Scientist: The target is RNA 2',3'-cyclic phosphodiesterase from Halobacteria: MPRLFVSVDLPERLTGAFADVQELLRGTESLRFTDPAQAHCTLKFLGDADESRVGDVVEALESAVDSAAVDPFESEVGGLGVFPSTDYISVVWVGIRERYGADELTRLAEAVERETVNRGFDEADHTFTPHFTLARMDDARGKREVLDYLDEDPTVGRFEVDEIRLTESTLTEEGPEYETRARVSL

The starting nanobody, numbered sequentially, is: QVKLEESGGGSVQTGGSLRLTCAASGRTFILDIMGWFRQAPGKEREFVSGIFRSGSPLGYADSVKGRFTISRDNAKNTVDLQMNSLKPEDTAIYYCAAQDIDDPPDGPYGFHYWGQGTQVTVSS

This is the structural model for those sequences.
Amino acid sequence: MPRLFVSVDLPERLTGAFADVQELLRGTESLRFTDPAQAHCTLKFLGDADESRVGDVVEALESAVDSAAVDPFESEVGGLGVFPSTDYISVVWVGIRERYGADELTRLAEAVERETVNRGFDEADHTFTPHFTLARMDDARGKREVLDYLDEDPTVGRFEVDEIRLTESTLTEEGPEYETRARVSL
Amino acid sequence: QVKLEESGGGSVQTGGSLRLTCAASGRTFILDIMGWFRQAPGKEREFVSGIFRSGSPLGYADSVKGRFTISRDNAKNTVDLQMNSLKPEDTAIYYCAAQDIDDPPDGPYGFHYWGQGTQVTVSS
């Protein structure tokens, strides 16, 4: 069964700047950094789905884009954050600037949520926070250093969001591999 | 293909103890951090405790520190929550949750897999 999520991917031209932001954290213990070439903003995690349902998902995405009525927009990637919270850090991420694309991404994510739920996929159990994951923590040793960096407020860059993707994730012994199953233009 | 099942819930009096167990089955190799959340009637679901794949605790909510202990057995694919000195305020449905190892989180807690929950009731 394919493991699916809906994403907006970081363009190749920004992978260097993304890696430069990761470098701010390089001295921190117990961080497992993501591959900048695979960086993406997840709009909805769908999980395991029967191959026969892929067509239904693509139709849901087409309906979502149509109903959201969001034209292609510029987003600015910047600002550090953590999940679940500053008290309990498992993920370090870079966000989308509130006045530069975050509202548009949120409208897209809400439309994707509605259309996929209408077709029998599970409801999300949390509020959407647009982000690109920089690193995951393997244990708590690096927490203090991560907290010190939160004030840095770095910027990765700006890019135009003009499509959303249906992405398949496959976990291999060498790490995750991603395949684009479909693209839906805004 | 990942299933999380909670067990060990029930009713106890104030000061009692319970041990919750979460058993993961299916493609468990995709699981990273695991943990426990709880939800009392009419309240939001809240983080209780989490544990890294390494076995180190991610942390404990202030309301349970010193009373609850999280532990993990990767060979058995289980996560336990030992709950001591229970109070009426601990009454809730307790949910096991897990993060996907390679998928970015899409929310404040970033947990993608959830159990159905087990009821814990602490009487005065």
């Amino acid at each position: 069964m394919p493991r699916l999520f809906v994403s907006v991917d970081l363009p190749e031209r920004l992978t260097g700047a993304f890696a430069d932001v990761q470098e701010l954290l390089r001295g921190t213990e117990s961080l497992r950094f993501t591959d900048p070439a695979q960086a993406h903003c997840t709009l909805k995690f769908l999980g395991d789905a029967d191959e026969s349902r892929v067509g239904d998902v693509v139709e849901a995405l087409e309906s979502a884009v149509d109903s959201a009525a969001v034209d292609p927009f510029e987003s600015e990637v910047g600002g550090l954050g953590v999940f679940p919270s500053t008290d309990y850090i498992s993920v370090v991420w870079v966000g989308i600037r509130e006045r530069y694309g975050a509202d548009e991404l949120t409208r897209l994510a809400e439309a994707v949520e509605r259309e996929t739920v209408n077709r029998g996929f599970d409801e999300a159990d949390h509020t959407f926070t647009p982000h690109f994951t920089l690193a995951r923590m393997d244990d708590a040793r690096g927490k203090r250093e991560v907290l010190d960096y939160l004030d840095e407020d770095p910027t990765v860059g700006r890019f135009e969001v003009d499509e959303i993707r249906l992405t398949e994730s496959t976990l291999t012994e060498e790490g995750p591999e991603y395949e684009t199953r479909a693209r839906v233009s805004l | 293909q990942v299933k999380l099942e909670e067990s060990g819930g029930g009713s106890v009096q104030t000061g009692g103890s319970l041990r919750l167990t979460c058993a993961a089955s299916g493609r468990t190799f995709i699981l990273d951090i695991m943990g426990w959340f709880r939800q009392a009637p009419g309240k939001e679901r809240e983080f209780v405790s989490g544990i890294f794949r390494s076995g180190s605790p991610l942390g404990y909510a202030d309301s349970v520190k010193g009373r609850f202990t999280i532990s993990r057995d990767n060979a058995k694919n289980t996560v336990d929550l030992q709950m001591n000195s229970l109070k009426p305020e601990d009454t809730a449905i307790y949910y096991c949750a897990a993060q996907d190892i390679d998928d970015p989180p899409d929310g404040p807690y970033g947990f993608h897999y959830w159990g159905q929950g087990t009821q814990v009731t602490v009487s005065s």

Colleague: Every structure and change in binding here is predicted, not measured.

Scientist: What happens to binding with L58I/D100H?

Colleague: It likely goes down. Binder position 58 still rests against target Tyr88, but His100 in CDR3 loses aspartate's salt bridge to target Arg3 and backbone hydrogen bond to Arg136. The lost charge is a plausible cause, though neither edit is isolated.

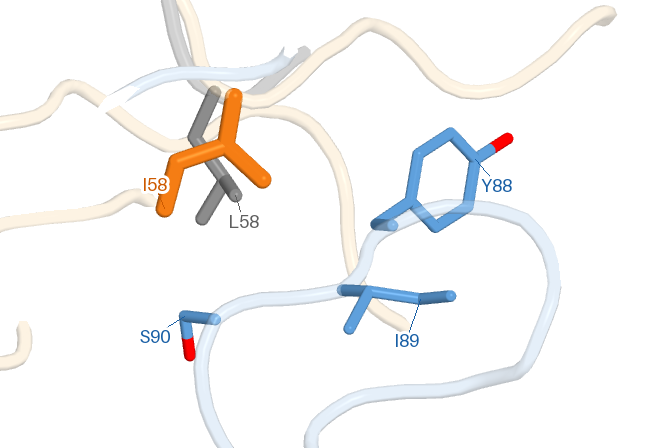
L58I beside target Tyr88, Ile89 and Ser90, with the old side chain gray, the new orange and target residues blue. The close-ups each come from a single predicted structure, whose polar contacts are dashed; the text follows the consensus of the predictions, so the two can differ.

Scientist: Would D32G/Y109R make the complex more or less stable?

Colleague: Less stable, by prediction. In CDR3, Arg109 trades packing against target Pro84 for a salt bridge to Asp125. In CDR1, Gly32 gives up salt bridges to target Arg32 and Arg136, offering nothing in their place.

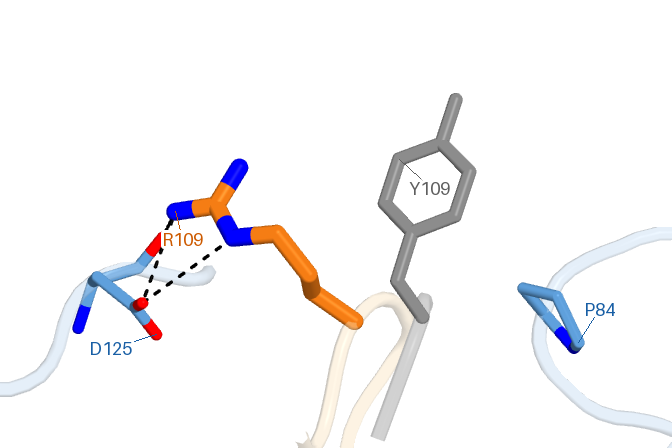
Y109R with target Pro84 and Asp125.

Scientist: Would G59I bind less well than the parent sequence?

Colleague: Yes, far less well in the model. This CDR2 position now presses against target Tyr88, but the binder shifts and its Phe52 loses target Met137 and Ala140. There may be no room for a branched side chain.

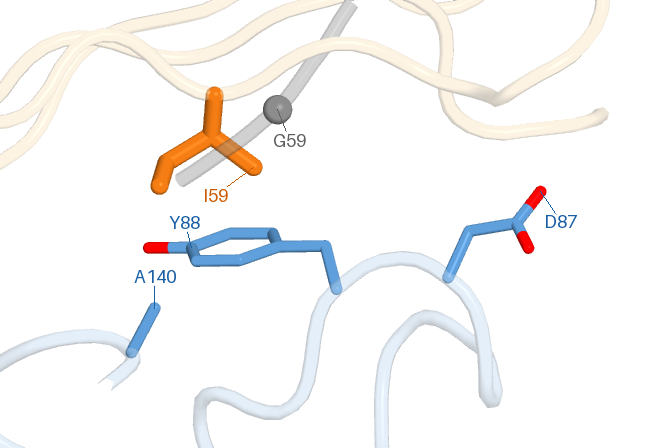
G59I with target Asp87, Tyr88 and Ala140.

Scientist: Is the D32R variant a stronger binder?

Colleague: Yes, it's predicted to be stronger, and becomes the parent sequence. Aspartate's salt bridges go, but the arginine lies along target Arg136 and hydrogen-bonds to Ser90 and the Met137 backbone. Its reach and hydrogen-bond donors apparently outweigh charge matching.

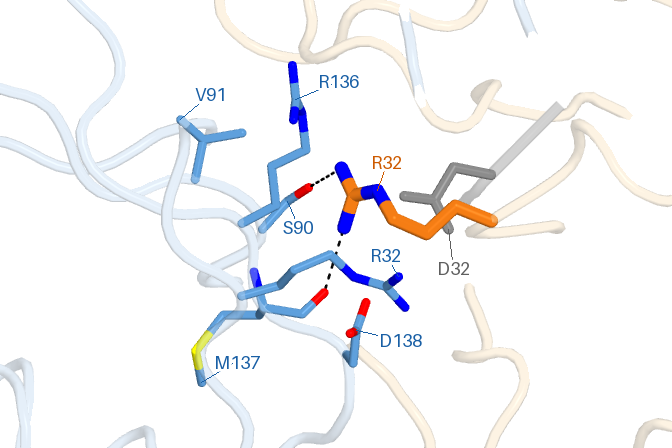
D32R with target Arg32, Ser90, Arg136 and Met137.

Scientist: Assume R27F/D103Y goes in. Is binding predicted to drop?

Colleague: Yes, sharply. Phe27 in CDR1 loses arginine's hydrogen bond to the target's Leu171 backbone. In CDR3, Tyr103 meets target Phe45, whereas aspartate only grazed Arg136. Either edit could be responsible.

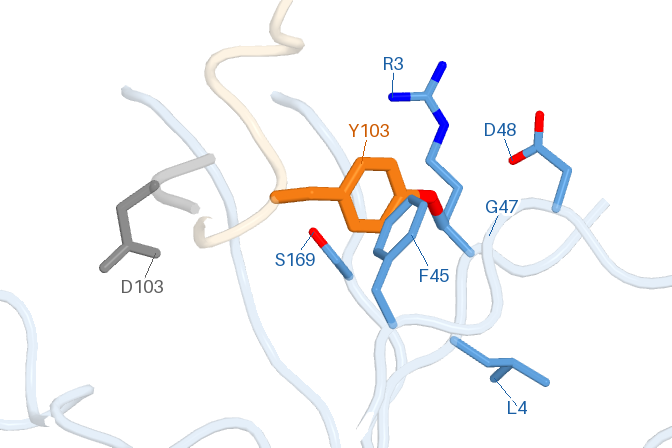
D103Y near target Arg3 and Phe45, with the old binder overlaid on the new pose.

Scientist: What does P105I do to binding?

Colleague: It likely stays put, so the edit isn't kept. This CDR3 proline only brushed target His131. Isoleucine makes a backbone hydrogen bond there and packs against Phe83 and Val91, yet the added contacts bring no clear gain.

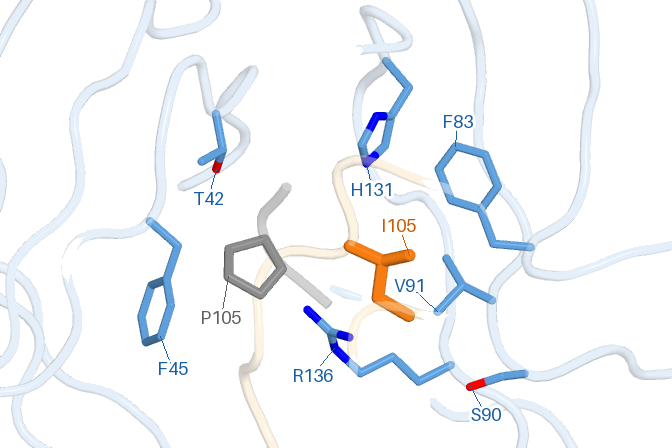
P105I with target Phe83, Val91 and His131.

Scientist: With I33Y/D106H, is the complex more or less stable?

Colleague: Much less stable, as modelled. Tyr33 in CDR1 settles against target Ser90, while His106 in CDR3 moves a hydrogen bond from the target's Phe45 backbone to Leu43. Binder Arg32 and Ser54 lose hydrogen bonds to target Ser90 and Asp139, but the contacts don't clearly explain so large a fall.

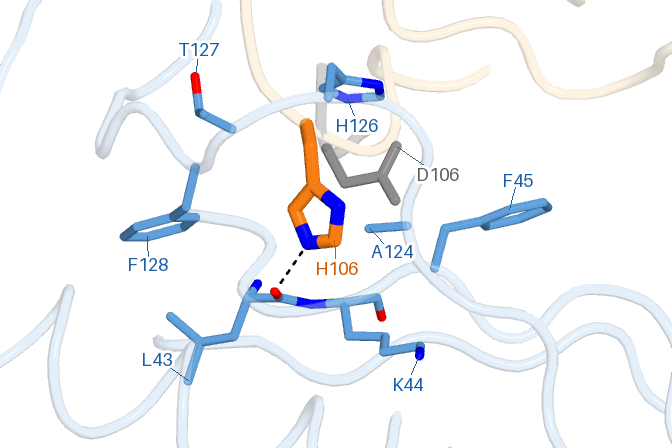
D106H with target Leu43, Lys44, Phe45 and His126.

Scientist: Would S56D/D106S bind less well than the parent sequence?

Colleague: No, it's expected to bind about as well, and isn't kept. Asp56 in CDR2 replaces a hydrogen bond to target Asp139 with a like-charge contact. Ser106 loses the bonds to target Phase45 and His126. Why these losses are tolerated is unclear.

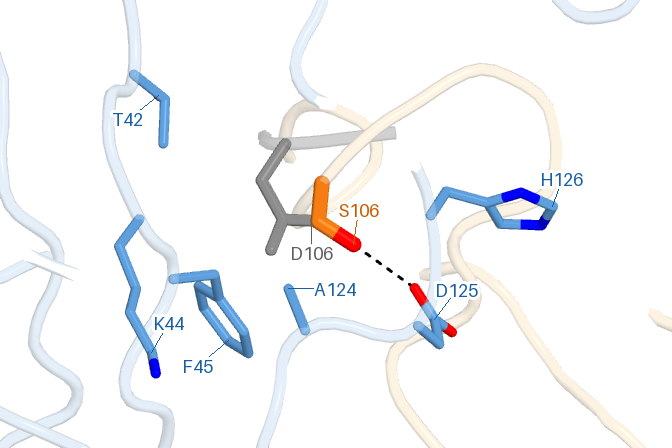
D106S with target Phe45, Asp125 and His126.

Scientist: Does S56A/L58G make a stronger binder?

Colleague: No, a weaker one by prediction. These CDR2 positions lose hydrogen bonds to target Asp139 and Ala140 and packing against Tyr88 and Ile89. The binder shifts, suggesting that the trimmed side chains helped seat it.

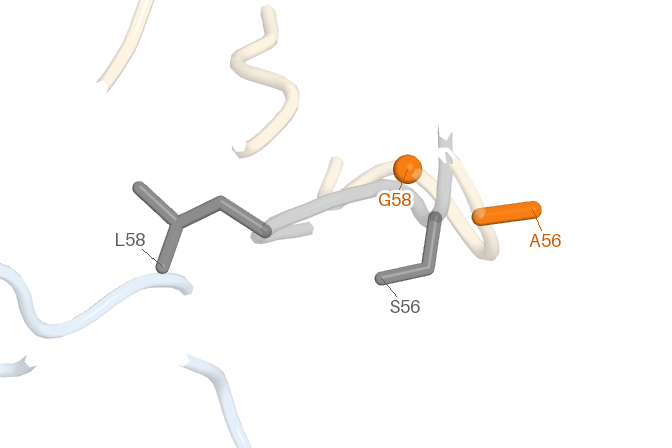
L58G and S56A, with the old binder overlaid on the new pose.

Scientist: Suppose D103A is introduced. Is binding predicted to drop?

Colleague: Yes, steeply. Aspartate only grazed target Arg136, while alanine bonds to it through the backbone and touches Phe45, so local contacts don't explain the drop. Farther away, binder Arg27 and Phe29 change partners, hinting at a wider rearrangement.

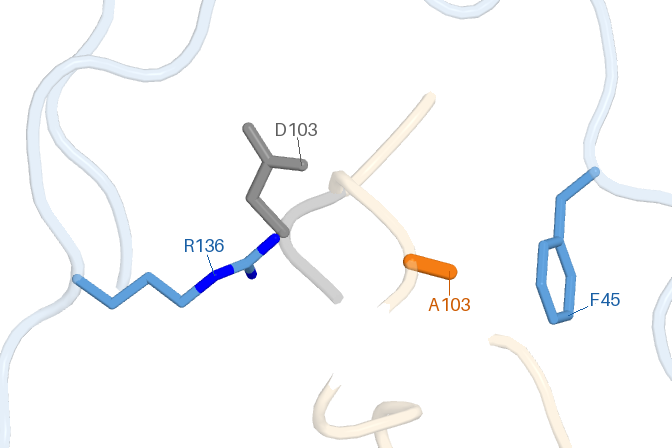
D103A near target Phe45 and Arg136, with the old binder overlaid on the new pose.

Scientist: What happens to binding with D103K/P105W/Y109F?

Colleague: It likely falls a long way. Trp105 covers target Phe83, Pro84 and Val91, and Phe109 adds contact with target Tyr88. However, Lys103 puts positive charge beside target Arg3, and binder Asp102 loses its salt bridge to Arg136. Poorer electrostatics may outweigh the packing.

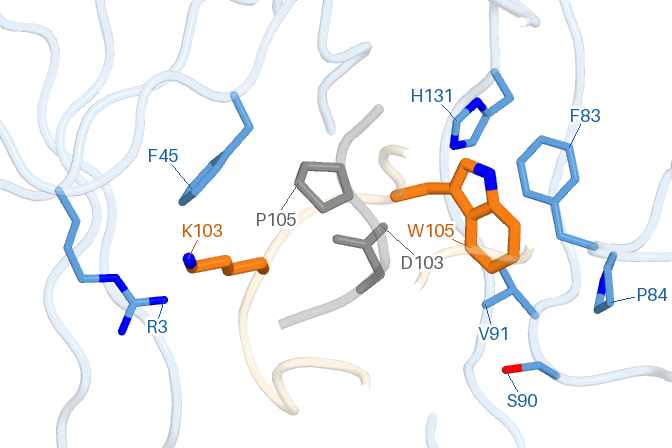
P105W and D103K with target Arg3, Phe45, Phe83 and Val91.

Scientist: Would P104L/P105L leave the complex more or less stable?

Colleague: More stable, by prediction, so both edits join the parent sequence. In CDR3, Leu104 reaches target Phe5 and Phe45, and Leu105 meets target Phe83 and His131. The prolines made little contact, so covering these rings plausibly helps.

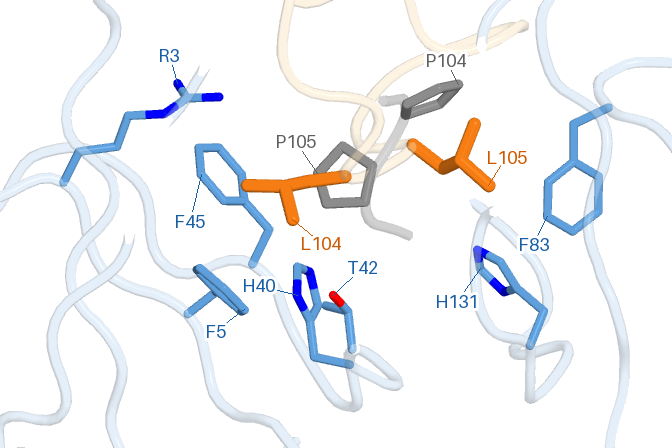
P105L and P104L near target Phe5, Phe45, Phe83 and His131, with the old binder overlaid on the new pose.

Scientist: Would F52M/D103Q/Y109N bind less well than this parent sequence?

Colleague: Yes, far less well in the model. Binder Phe52 in CDR2 spanned target Met137 through Ala140, whereas methionine touches only Asp139. Gln103 loses the salt bridge that aspartate now makes to target Arg136, and Asn109 leaves target Pro84 and Tyr88. Losing broad aromatic surfaces may contribute.

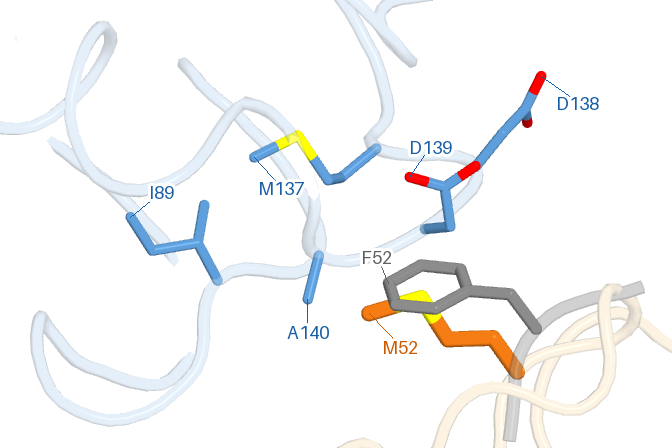
F52M with target Met137, Asp138, Asp139 and Ala140.

Scientist: Is the F29D/R32F/L105I variant stronger?

Colleague: No, it's predicted to be much weaker. Asp29 in CDR1 lets go of target Thr172 and Glu173. Phe32 lies against target Arg136 but cannot replace arginine's hydrogen bonds to Ser90 and Met137. Ile105 retains hydrophobic packing, so suspicion falls more on CDR1.

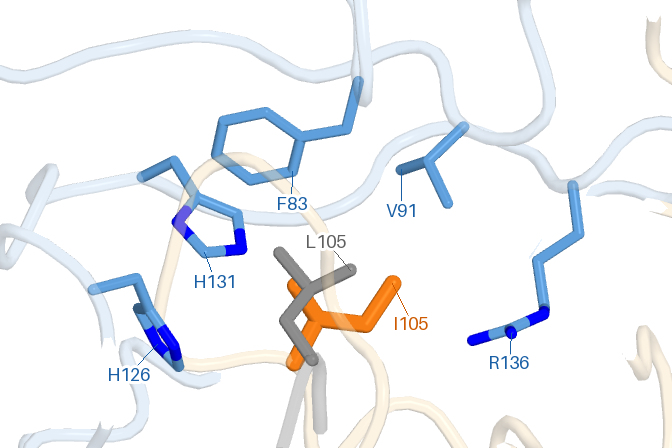
L105I with target Phe83, Val91 and His131.

Scientist: Assume F29D/I101P/L104P. Is binding predicted to drop?

Colleague: Yes, greatly. Asp29 makes no lasting contact, Pro101 in CDR3 loses target Leu171, Gly175 and Pro176, and Pro104 loses target Phe5 and Phe45. The binder shifts, perhaps because so much packing disappears together.

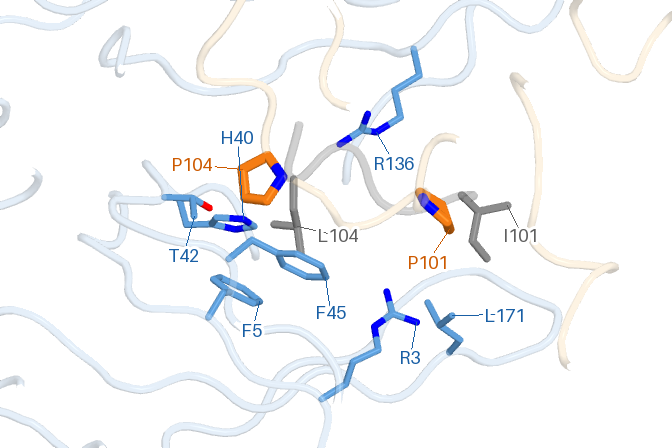
L104P and I101P with target Phe5, Phe45, Arg136 and Leu171.

Scientist: How does binding respond to R32G/I33T/Y109F?

Colleague: It likely drops heavily. Gly32 and Thr33 both lose target Ser90, the hydrogen bond to Met137 goes, and Phe109 keeps target Pro84 but loses Tyr88. The binder moves, consistent with CDR1 losing an anchor.

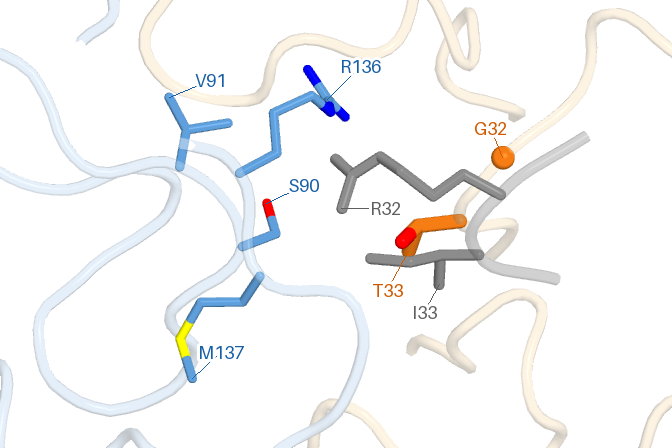
R32G and I33T with target Ser90, Arg136 and Met137.

Scientist: Would D103A on the current parent sequence make the complex more or less stable?

Colleague: About equally stable, as computed, so Asp103 stays. Alanine gives up a salt bridge to target Arg136 and a hydrogen bond to Thr133, while binder Leu104 and Leu105 gain target His40 and Val91. Those leucines may cushion an edit that was costly beside prolines.

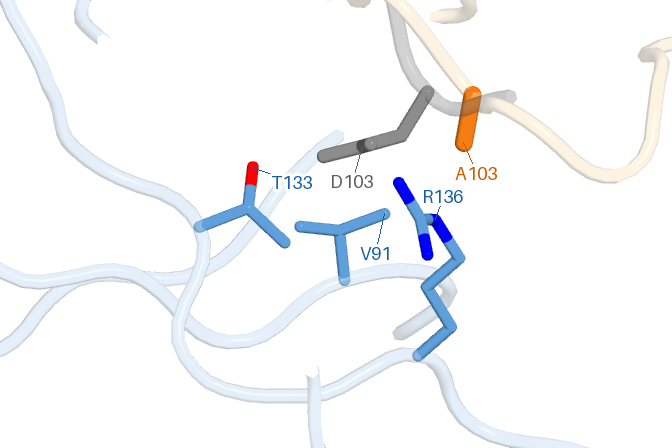
D103A with target Val91, Thr133 and Arg136.

Scientist: Would L104P/D106S/G110D bind less well than the parent sequence?

Colleague: No, it's predicted to bind better, and all three edits are kept. Ser106 removes a like charge near target Asp125, fits against Thr42 and Phe128, hydrogen-bonds to His126 and pairs backbones with Thr129. In CDR3, Asp110 bonds to target His126 where glycine had no steady contact. Pro104 retains target Phe5 and Phe45 and adds Thr42. No edit can be credited alone.

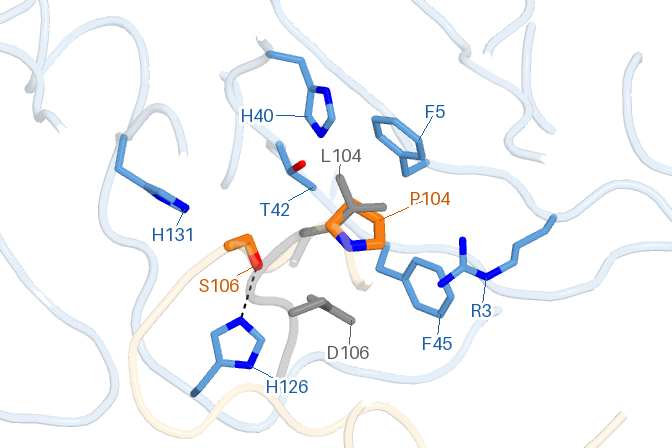
D106S and L104P near target Phe5, Thr42, Phe45 and His126, with the old binder overlaid on the new pose.

Scientist: Which design is best overall?

Colleague: The one carrying D32R/P105L/D106S/G110D, with a confidently modelled interface and far better predicted binding than the start: QVKLEESGGGSVQTGGSLRLTCAASGRTFILRIMGWFRQAPGKEREFVSGIFRSGSPLGYADSVKGRFTISRDNAKNTVDLQMNSLKPEDTAIYYCAAQDIDDPLSGPYDFHYWGQGTQVTVSS

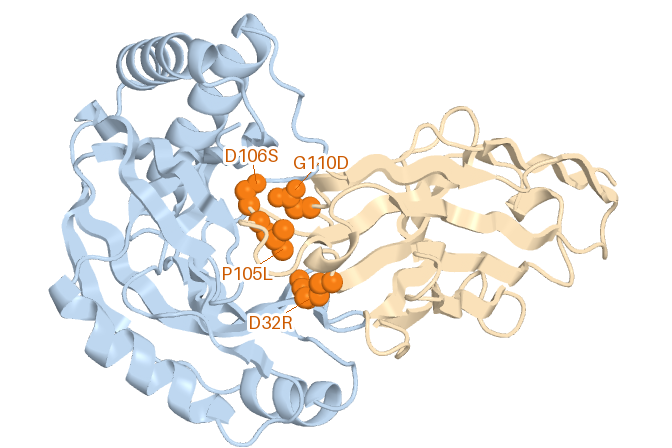
The final complex, with the target pale blue, the binder pale orange and side chains that differ from the start as orange spheres.

Scientist: What does this target want from a binder?

Colleague: The predictions favor a long hydrogen-bond donor at binder position 32, reaching target Ser90 and Met137. Arginine there is the only gain traced to a single edit. In CDR2, they favor aromatic Phe52 across target Met137 through Ala140, hydrophobic Leu58 against target Tyr88, and glycine at 59.

In CDR3, the favored design places acidic Asp100, Asp102 and Asp103 against target Arg3, Arg32 and Arg136. Nonpolar residues at 104 and 105 cover target Phe5, Phe45 and Val91, and binder Tyr109 covers Pro84 and Tyr88. Small polar Ser106 and Asp110 engage target His126, a benefit seen only together with Pro104.

The predictions argue against bulk at binder position 59 and, less directly because edits came together, against glycine or phenylalanine at 32, trimming 56 and 58, or lysine at 103. Edits at 103, 104 and 106 need judging alongside their neighbors, since the same side chain makes different contacts as the loop around it changes.